Interviewer: The target is a MarR family transcriptional regulator from Microbacteriaceae.

Its sequence is: MDTLPQVDALRGVSRSAFGQSYRLELMLAIARSEDGLCTLTELAQQTGVAMSSLQRPFQSLVDVGLISPVPDADSRYRYFLRNPSAAWTWAVELASAAQAR

The starting minibinder is: MEELVKELIETIEKVLKNDPAAARQAKAAVRRAVREGNLFLLGNLGYSQLAPRYGDEKFREIGEKILEVAEAEKAAQ

Modelled complex:
């Protein structure tokens, strides 16, 4: 099977749940971080989505408190931290439902 | 330095024994911070993640160990 129907289904669910095509796959990548840390560059690489397309959904996650910037005195890193939330579990459930049919 | 990191990981396991997902995440954050030599990530773990979630009394032991590791790493740099 090609991957277009799976990607389209995921993005359709993302639009229905969040109003943003890439937010669900972005949240899934963040949820998979073992230590809860992420950067926008890593997330773009992991999703294969252009960084410019991820900026708005990424900012939305910051704005609602699902991720928070990590303070860094020397400014060498732009890490964000995944905050505890049921939203991460819900993102996995949404993705599973989209892929099941 | 290696002994202090081991003590911190053991303390996380002890204090968070009833929340194994949080313990796993916290230990992974310690390992990344040590691997990268970026111990400001340990400060975020302690004061932004764990202290607000678990309260001062339960967290104090972890926080003290985080500070010990951060000071030892700073002195080694």
């Amino acid at each position: 099977m090609d991957t277009l129907p799976q990607v389209d289904a995921l993005r359709g669910v993302s639009r229905s749940a969040f109003g943003q095509s890439y937010r669900l796959e972005l949240m899934l990548a963040i949820a998979r971080s073992e230590d809860g840390l992420c950067t926008l560059t890593e997330l773009a690489q992991q999703t294969g989505v252009a960084m410019s397309s991820l900026q708005r959904p990424f900012q939305s996650l910051v704005d609602v408190g699902l991720i928070s910037p990590v303070p860094d005195a020397d400014s060498r890193y732009r890490y964000f931290l995944r905050n505890p939330s049921a939203a991460w579990t819900w993102a996995v459930e949404l993705a599973s439902a989209a892929q099941a049919r | 330095m290696e002994e202090l990191v081991k003590e911190l990981i053991e303390t996380i396991e002890k204090v968070l024994k009833n929340d194994p997902a949080a313990a796993r995440q916290a230990k992974a954050a310690v390992r990344r911070a040590v691997r990268e030599g970026n111990l400001f990530l340990l400060g975020n773990l302690g004061y932004s993640q764990l202290a607000p979630r678990y309260g001062d009394e339960k967290f104090r032991e972890i926080g003290e160990k985080i500070l010990e590791v951060a000071e030892a790493e700073k002195a080694a740099q």

Designer: All structures and effects on binding here come from computation, not from experiment.

Interviewer: Should the binder with p.Ala28Arg + p.Tyr47Val be considered a gain-of-binding variant?

Designer: No, it is predicted to lose binding, so the starting design remains the template, the best design so far. Binder Ala28 rests against target Glu34 and Asp35, while binder Tyr47 has no steady contact. Arginine might seem suited to those acids, but the variant has no reliable pose, perhaps for lack of room.

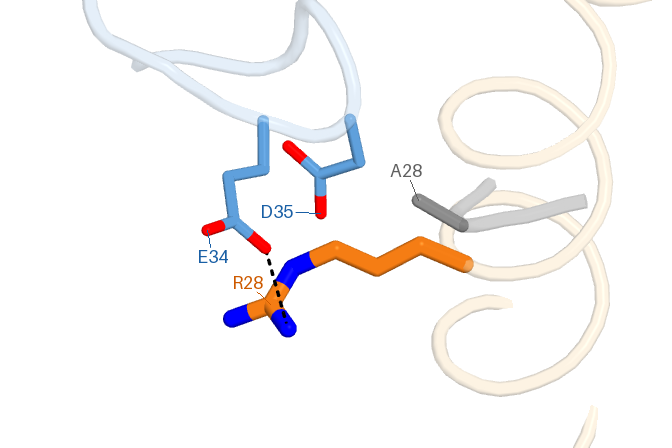
The edit p.Ala28Arg, with the old side chain gray, the new one orange and target Glu34 and Asp35 blue. Here and below, any dashes link polar atoms that lie close in one sampled model; the description keeps to bonds found in a majority of the models.

Interviewer: After p.Arg32Tyr + p.Glu36Met, does the binder attach better than before?

Designer: No, it is expected to attach less well. Binder Arg32 forms salt bridges with target Asp35 and Glu42, and binder Glu36 hydrogen-bonds to target Tyr79. The new contacts are uncertain, but tyrosine lacks the charge for those bridges, which may contribute.

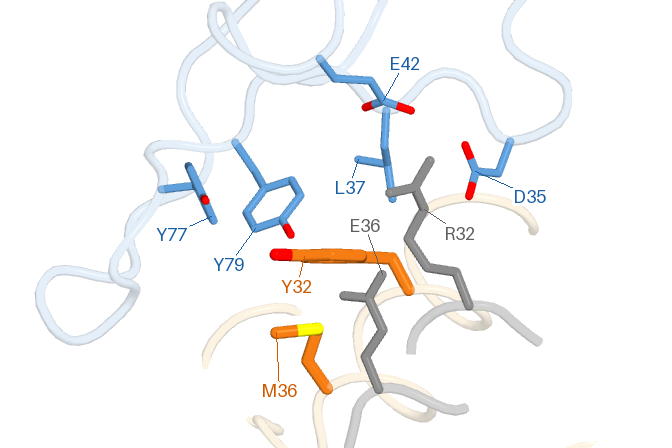
The edits p.Arg32Tyr + p.Glu36Met near target Asp35, Leu37, Glu42 and Tyr79.

Interviewer: Is p.Gln25Ala + p.Ala29His predicted to strengthen or weaken binding?

Designer: It is predicted to weaken it. Binder Gln25 touches target Asp35 and hydrogen-bonds to target Arg82, while binder Ala29 only grazes that aspartate. No clear pose emerges. Alanine removes the bonding amide, and histidine may crowd the interface.

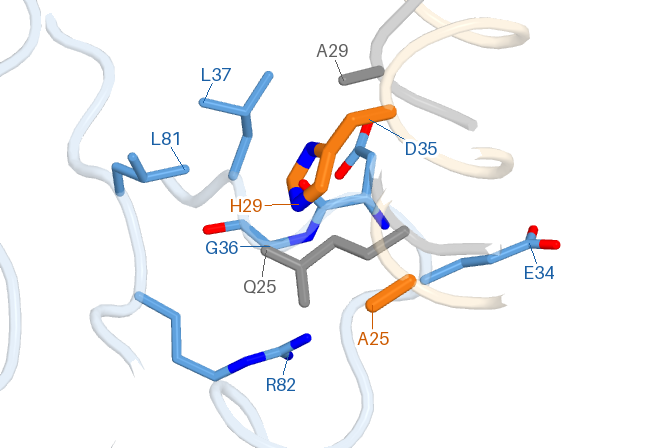
The edits p.Gln25Ala + p.Ala29His, overlaid on the template's pose, near target Asp35, Leu37 and Arg82.

Interviewer: Does p.Asn38Arg + p.Gln49His count as a gain of binding?

Designer: No, the prediction is a loss. Binder Asn38, in a loop, brushes target Asp72 and Tyr79, and binder Gln49 leans on target Leu81. The variant cannot be placed reliably, and these modest contacts do not explain why.

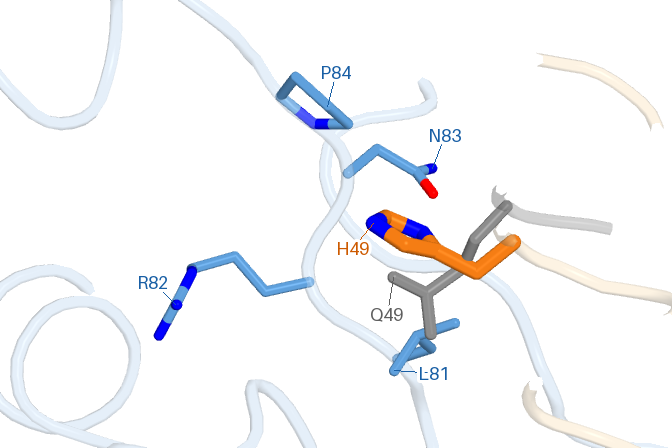
The edit p.Gln49His near target Leu81, Arg82, Asn83 and Pro84.

Interviewer: With p.Glu36Leu + p.Lys65Arg, does the binder attach better?

Designer: Yes, it is predicted to attach far better, and both edits enter the template. In the binder's second helix, Leu36 packs against target Tyr79 where glutamate made a hydrogen bond, and a nonpolar side chain may suit that ring. Binder position 65, in the fourth helix, has no steady contact before or after, though this step cannot separate the edits.

Elsewhere, binder Gln25 gains contact with target Gly36 and a hydrogen bond to the backbone of target Arg82, and binder Ala29 settles on target Leu37. Binder Ala28 loses its contact with target Glu34, as does binder Asn44 with target Val70.

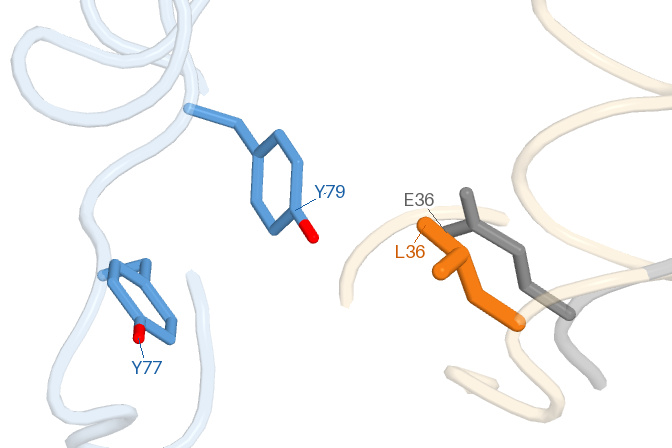
The edit p.Glu36Leu near target Tyr77 and Tyr79.

Interviewer: Should p.Gln25Asn + p.Leu36Pro strengthen or weaken binding?

Designer: It is predicted to weaken it greatly, leaving no dependable pose. Asparagine may be too short for the bonds binder Gln25 makes with target Arg82. Proline replaces the leucine lying on target Tyr79 and could also distort the helix.

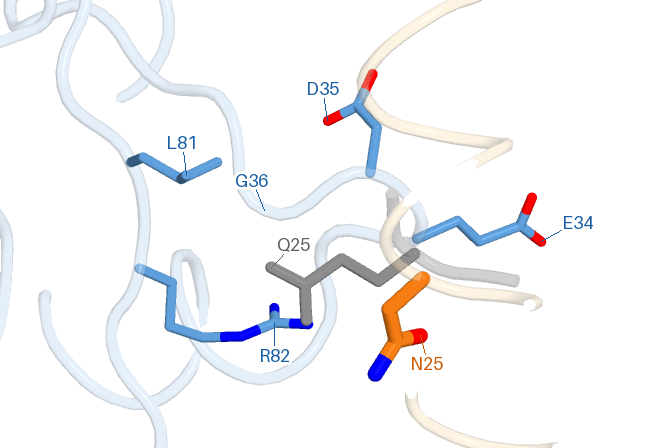
The edit p.Gln25Asn, overlaid on the template's pose, near target Asp35, Gly36 and Arg82.

Interviewer: Is p.Ala28Arg + p.Gln49Ile a gain-of-binding variant?

Designer: No, it shows a large predicted loss. In the template, binder Ala28 touches target Asp35, while Gln49, in the binder's third helix, lies on target Val70 and Leu81 and bonds to the backbone of target Pro69. The new arrangement is unclear, but isoleucine's side chain cannot make that bond, and arginine may again be too bulky.

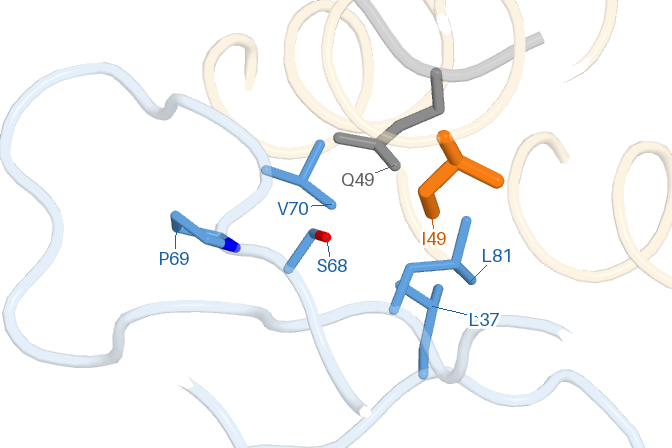
The edit p.Gln49Ile, overlaid on the template's pose, near target Pro69, Val70 and Leu81.

Interviewer: Does the binder attach better after p.Arg32Trp + p.Gln49Leu?

Designer: No, it is modelled as attaching far less well. Binder Trp32 still touches target Leu37, but loses arginine's bond to that residue's backbone and the salt bridges to target Asp35 and Glu42. Binder Leu49 stays on target Val70 and Leu81 without the bond to target Pro69. Even with binder Leu45 now meeting target Val70, nonpolar packing seems unable to replace the polar contacts.

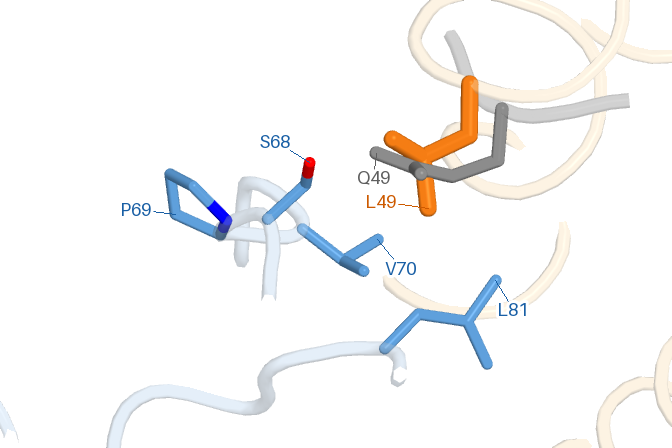
The edit p.Gln49Leu near target Pro69, Val70 and Leu81.

Interviewer: Is p.Leu41Glu + p.Arg53Gln expected to strengthen or weaken binding?

Designer: It is expected to weaken it sharply, with no convincing pose. Binder Leu41 sits among target Leu37, Val70 and Tyr79, where burying a charge is probably costly. Binder Arg53 hydrogen-bonds to target Asn83, which the shorter glutamine might not reach.

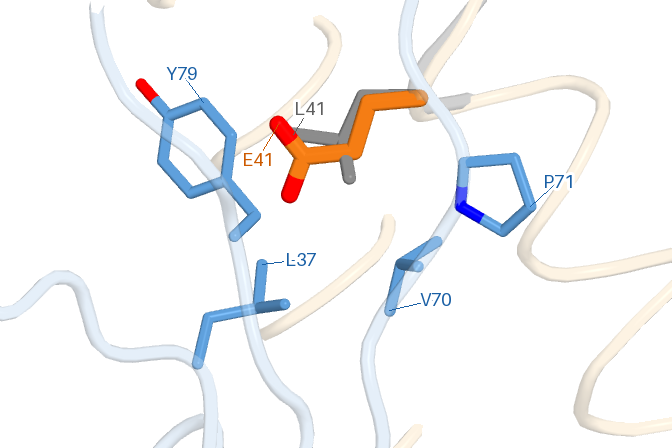
The edit p.Leu41Glu, overlaid on the template's pose, near target Leu37, Val70 and Tyr79.

Interviewer: Should p.Arg32Gln + p.Asn44Tyr be considered a gain of binding?

Designer: No, computed binding falls steeply, and the placement is uncertain. Glutamine cannot reproduce the salt bridges of binder Arg32. Binder Asn44 rests on target Pro71 and hydrogen-bonds to its backbone, a close fit that a tyrosine ring could disrupt.

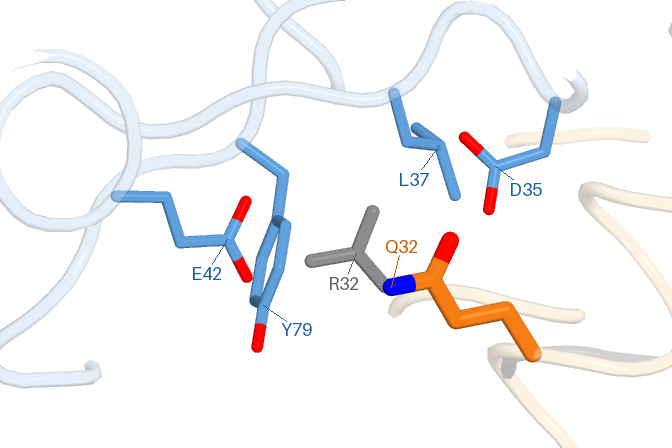
The edit p.Arg32Gln, overlaid on the template's pose, near target Asp35, Leu37 and Glu42.

Interviewer: After p.Arg32Phe + p.Arg53Val, is attachment better than before?

Designer: No, predicted attachment is much poorer. Both edits replace arginine with a nonpolar residue, removing the groups that engage target Asp35, Glu42 and Asn83. That may be why no trustworthy pose appears.

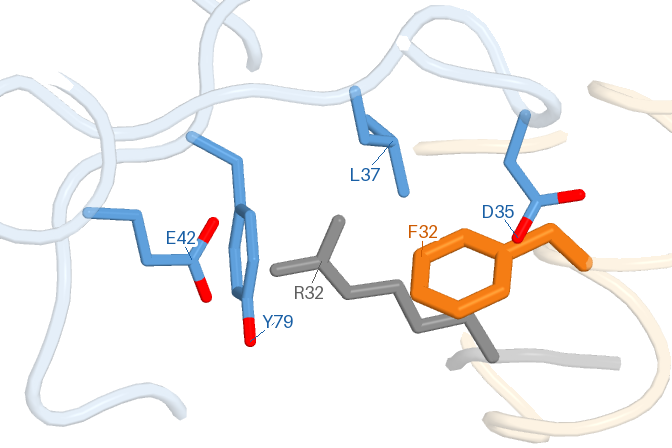
The edit p.Arg32Phe near target Asp35, Leu37 and Glu42.

Interviewer: Would p.Asn44Asp + p.Arg53Lys strengthen or weaken binding?

Designer: It is predicted to weaken it greatly, and the new contacts are unresolved. Both edits look conservative, but aspartate lacks the amide hydrogen that binder Asn44 can donate to the backbone of target Pro71. Lysine keeps arginine's charge, yet may not match its reach toward target Asn83.

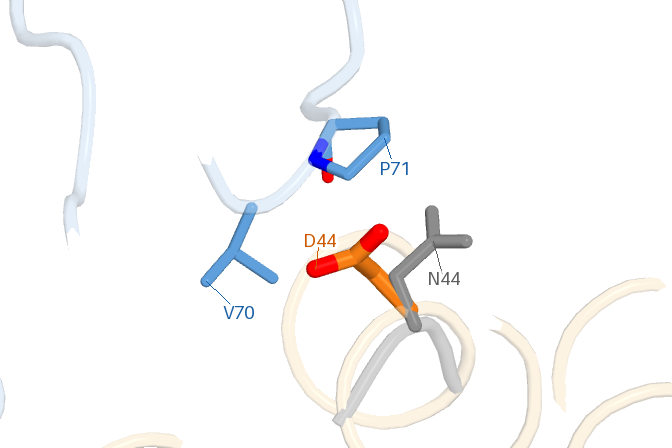
The edit p.Asn44Asp, overlaid on the template's pose, near target Val70 and Pro71.

Interviewer: Does p.Ala28Phe + p.Leu41Asp qualify as a gain-of-binding variant?

Designer: No, a large loss is predicted, without a settled pose. Phenylalanine may not fit where binder Ala28 meets target Asp35. Aspartate brings a charge to where binder Leu41 covers target Leu37, Val70 and Tyr79, probably the same mismatch as glutamate.

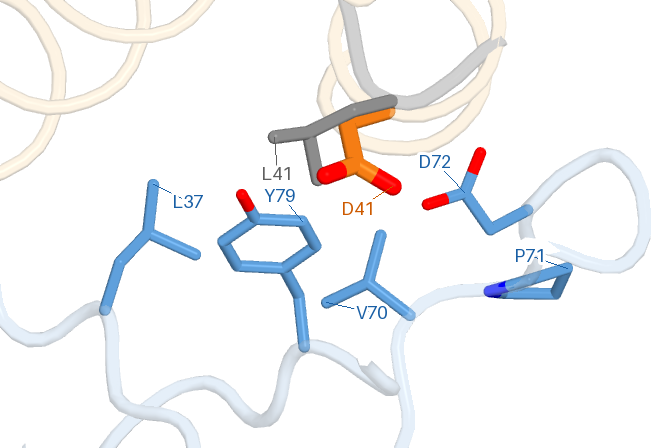
The edit p.Leu41Asp, overlaid on the template's pose, near target Leu37, Val70 and Tyr79.

Interviewer: Does p.Ala28Leu + p.Asn44Gly make the binder attach better?

Designer: No, it is expected to attach far less well. Leucine adds bulk beside target Asp35, while glycine removes the side chain that holds target Pro71 and may loosen the binder's third helix. With the pose in doubt, either could be responsible.

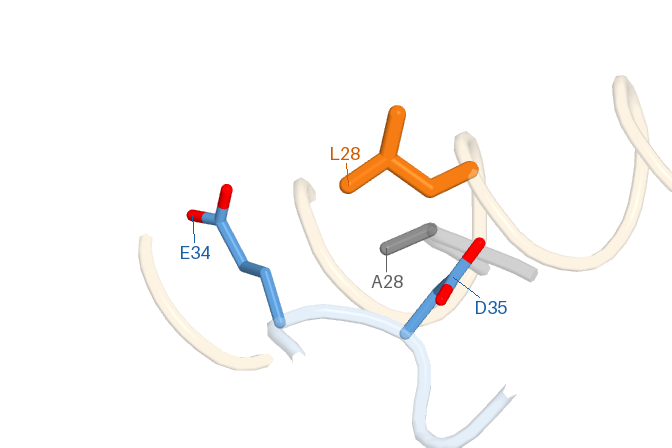
The edit p.Ala28Leu near target Glu34 and Asp35.

Interviewer: Is p.Phe40Leu + p.Leu41Ala predicted to strengthen or weaken binding?

Designer: Predicted binding is much weaker. Binder Phe40 lies against target Asp72 and Ala73, and binder Leu41 covers the neighbouring hydrophobic patch. The variant has no reliable placement, and shrinking both side chains plausibly leaves this surface poorly filled.

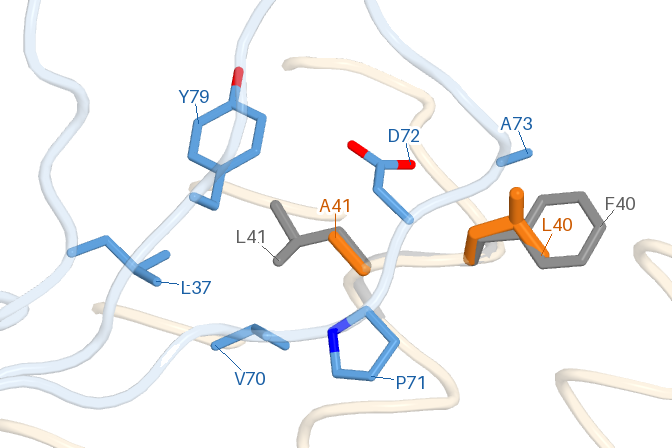
The edits p.Phe40Leu + p.Leu41Ala, overlaid on the template's pose, near target Leu37, Val70, Asp72, Ala73 and Tyr79.

Interviewer: Should p.Thr11His + p.Gln49Lys be considered a gain-of-binding variant?

Designer: Yes, it is predicted to gain binding, and both edits join the template. Binder Lys49 keeps glutamine's contacts with target Val70 and Leu81 and its bond to the backbone of target Pro69, and adds a hydrogen bond to target Ser68. A long aliphatic stem with a donor at its tip seems to suit this strand and loop.

Binder Ser48 also comes to rest on target Pro71, and binder Arg53 on target Pro84. Position 11, in the binder's first helix, has no steady contact either way, but a contribution from it cannot be excluded.

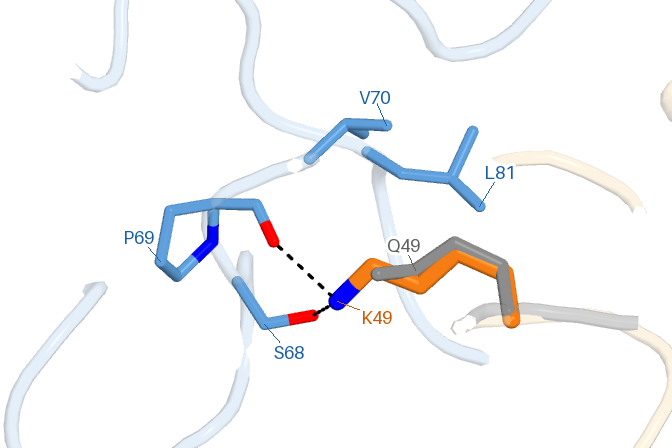
The edit p.Gln49Lys near target Ser68, Pro69, Val70 and Leu81.

Interviewer: With p.Gln25Lys + p.Leu45Phe, does the binder attach better than before?

Designer: No, modelled attachment is far worse, with no clear pose. Binder Gln25 can both donate and accept hydrogen bonds at target Arg82, whereas lysine only donates and brings a like charge. Binder Leu45 merely skims target Leu37, Val70 and Leu81, but that need not mean there is room for a ring.

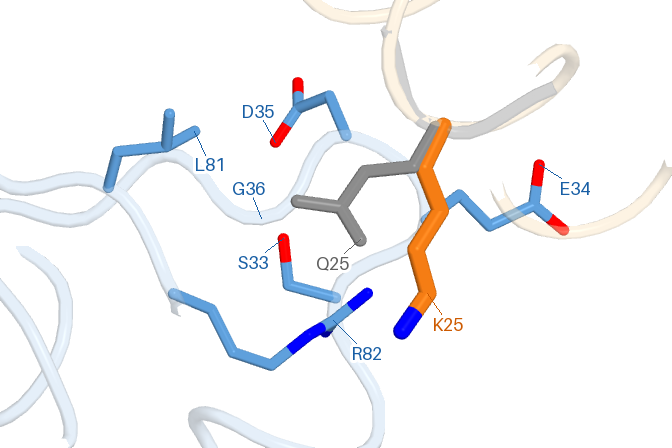
The edit p.Gln25Lys, overlaid on the template's pose, near target Asp35, Gly36 and Arg82.

Interviewer: Should p.Ala29Leu + p.Arg53Leu strengthen or weaken binding?

Designer: It is predicted to weaken it greatly. Binder Leu29 keeps alanine's contact with target Leu37 and also reaches target Asp35 and Leu81. However, binder Gln25 loses target Gly36 and its bond to the backbone of target Arg82, perhaps displaced by the added bulk. Binder Leu53 also gives up arginine's contacts with target Asn83 and Pro84.

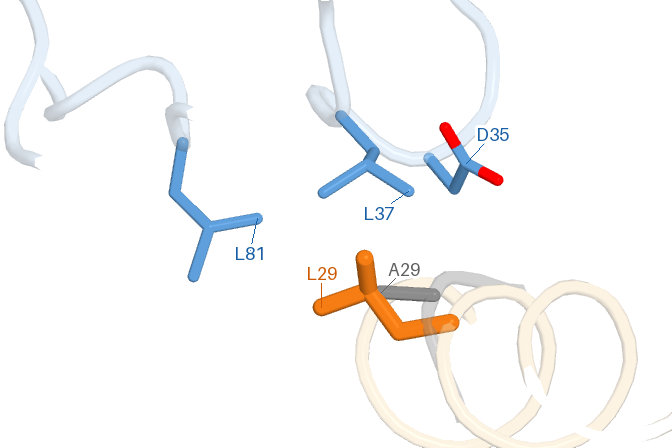
The edit p.Ala29Leu near target Asp35, Leu37 and Leu81.

Interviewer: Is p.Ala28Arg + p.Asn44Tyr a gain-of-binding variant?

Designer: No, the predicted loss is large. In this template, binder Ala28 touches target Glu34 and Asp35, and binder Asn44 bonds to the backbone of target Pro71. The new contacts cannot be trusted, but both larger side chains may crowd the target's loops.

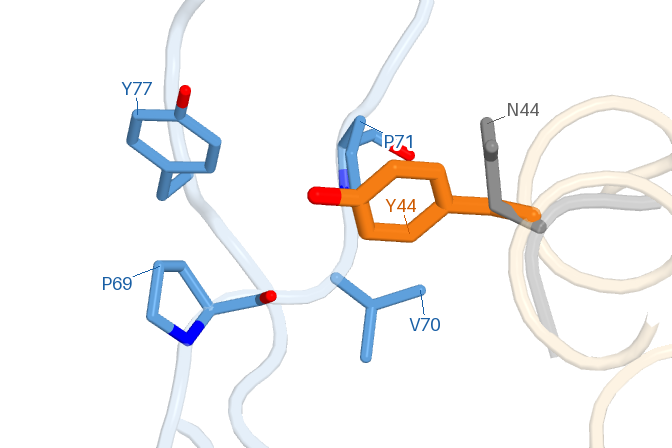
The edit p.Asn44Tyr, overlaid on the template's pose, near target Pro69, Val70 and Pro71.

Interviewer: Which design is best overall?

Designer: The template carrying p.Thr11His + p.Glu36Leu + p.Gln49Lys + p.Lys65Arg. It is predicted to bind far better than the start, and its interface is modelled with confidence.

Its sequence is: MEELVKELIEHIEKVLKNDPAAARQAKAAVRRAVRLGNLFLLGNLGYSKLAPRYGDEKFREIGERILEVAEAEKAAQ

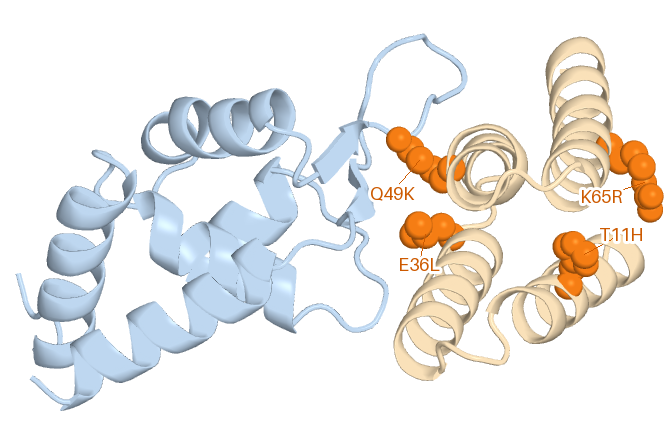
The whole final complex, with the target pale blue, the binder pale orange and the side chains that differ from the start as orange spheres.

Interviewer: What does this target want from a binder?

Designer: The predictions favor a hydrophobic centre surrounded by specific polar contacts, carried by the binder's second and third helices. At the centre, binder Leu41 covers target Leu37, Val70 and Tyr79, flanked by binder Leu36 on that tyrosine and binder Phe40 on target Asp72 and Ala73.

On the second helix, they favor arginine at 32 for target Asp35 and Glu42, glutamine at 25 for target Arg82, and small alanines at 28 and 29. On the third, they favor asparagine at 44 and serine at 48 against target Pro71, a long donor such as lysine at 49 for target Ser68 and Pro69, and arginine at 53 for target Asn83 and Pro84.

They disfavor bulk at binder positions 28 and 29, an acid or a small residue at 41, proline at 36, and trading the polar contacts for nonpolar ones. Every step pairs two edits, so these preferences for single positions remain inferences.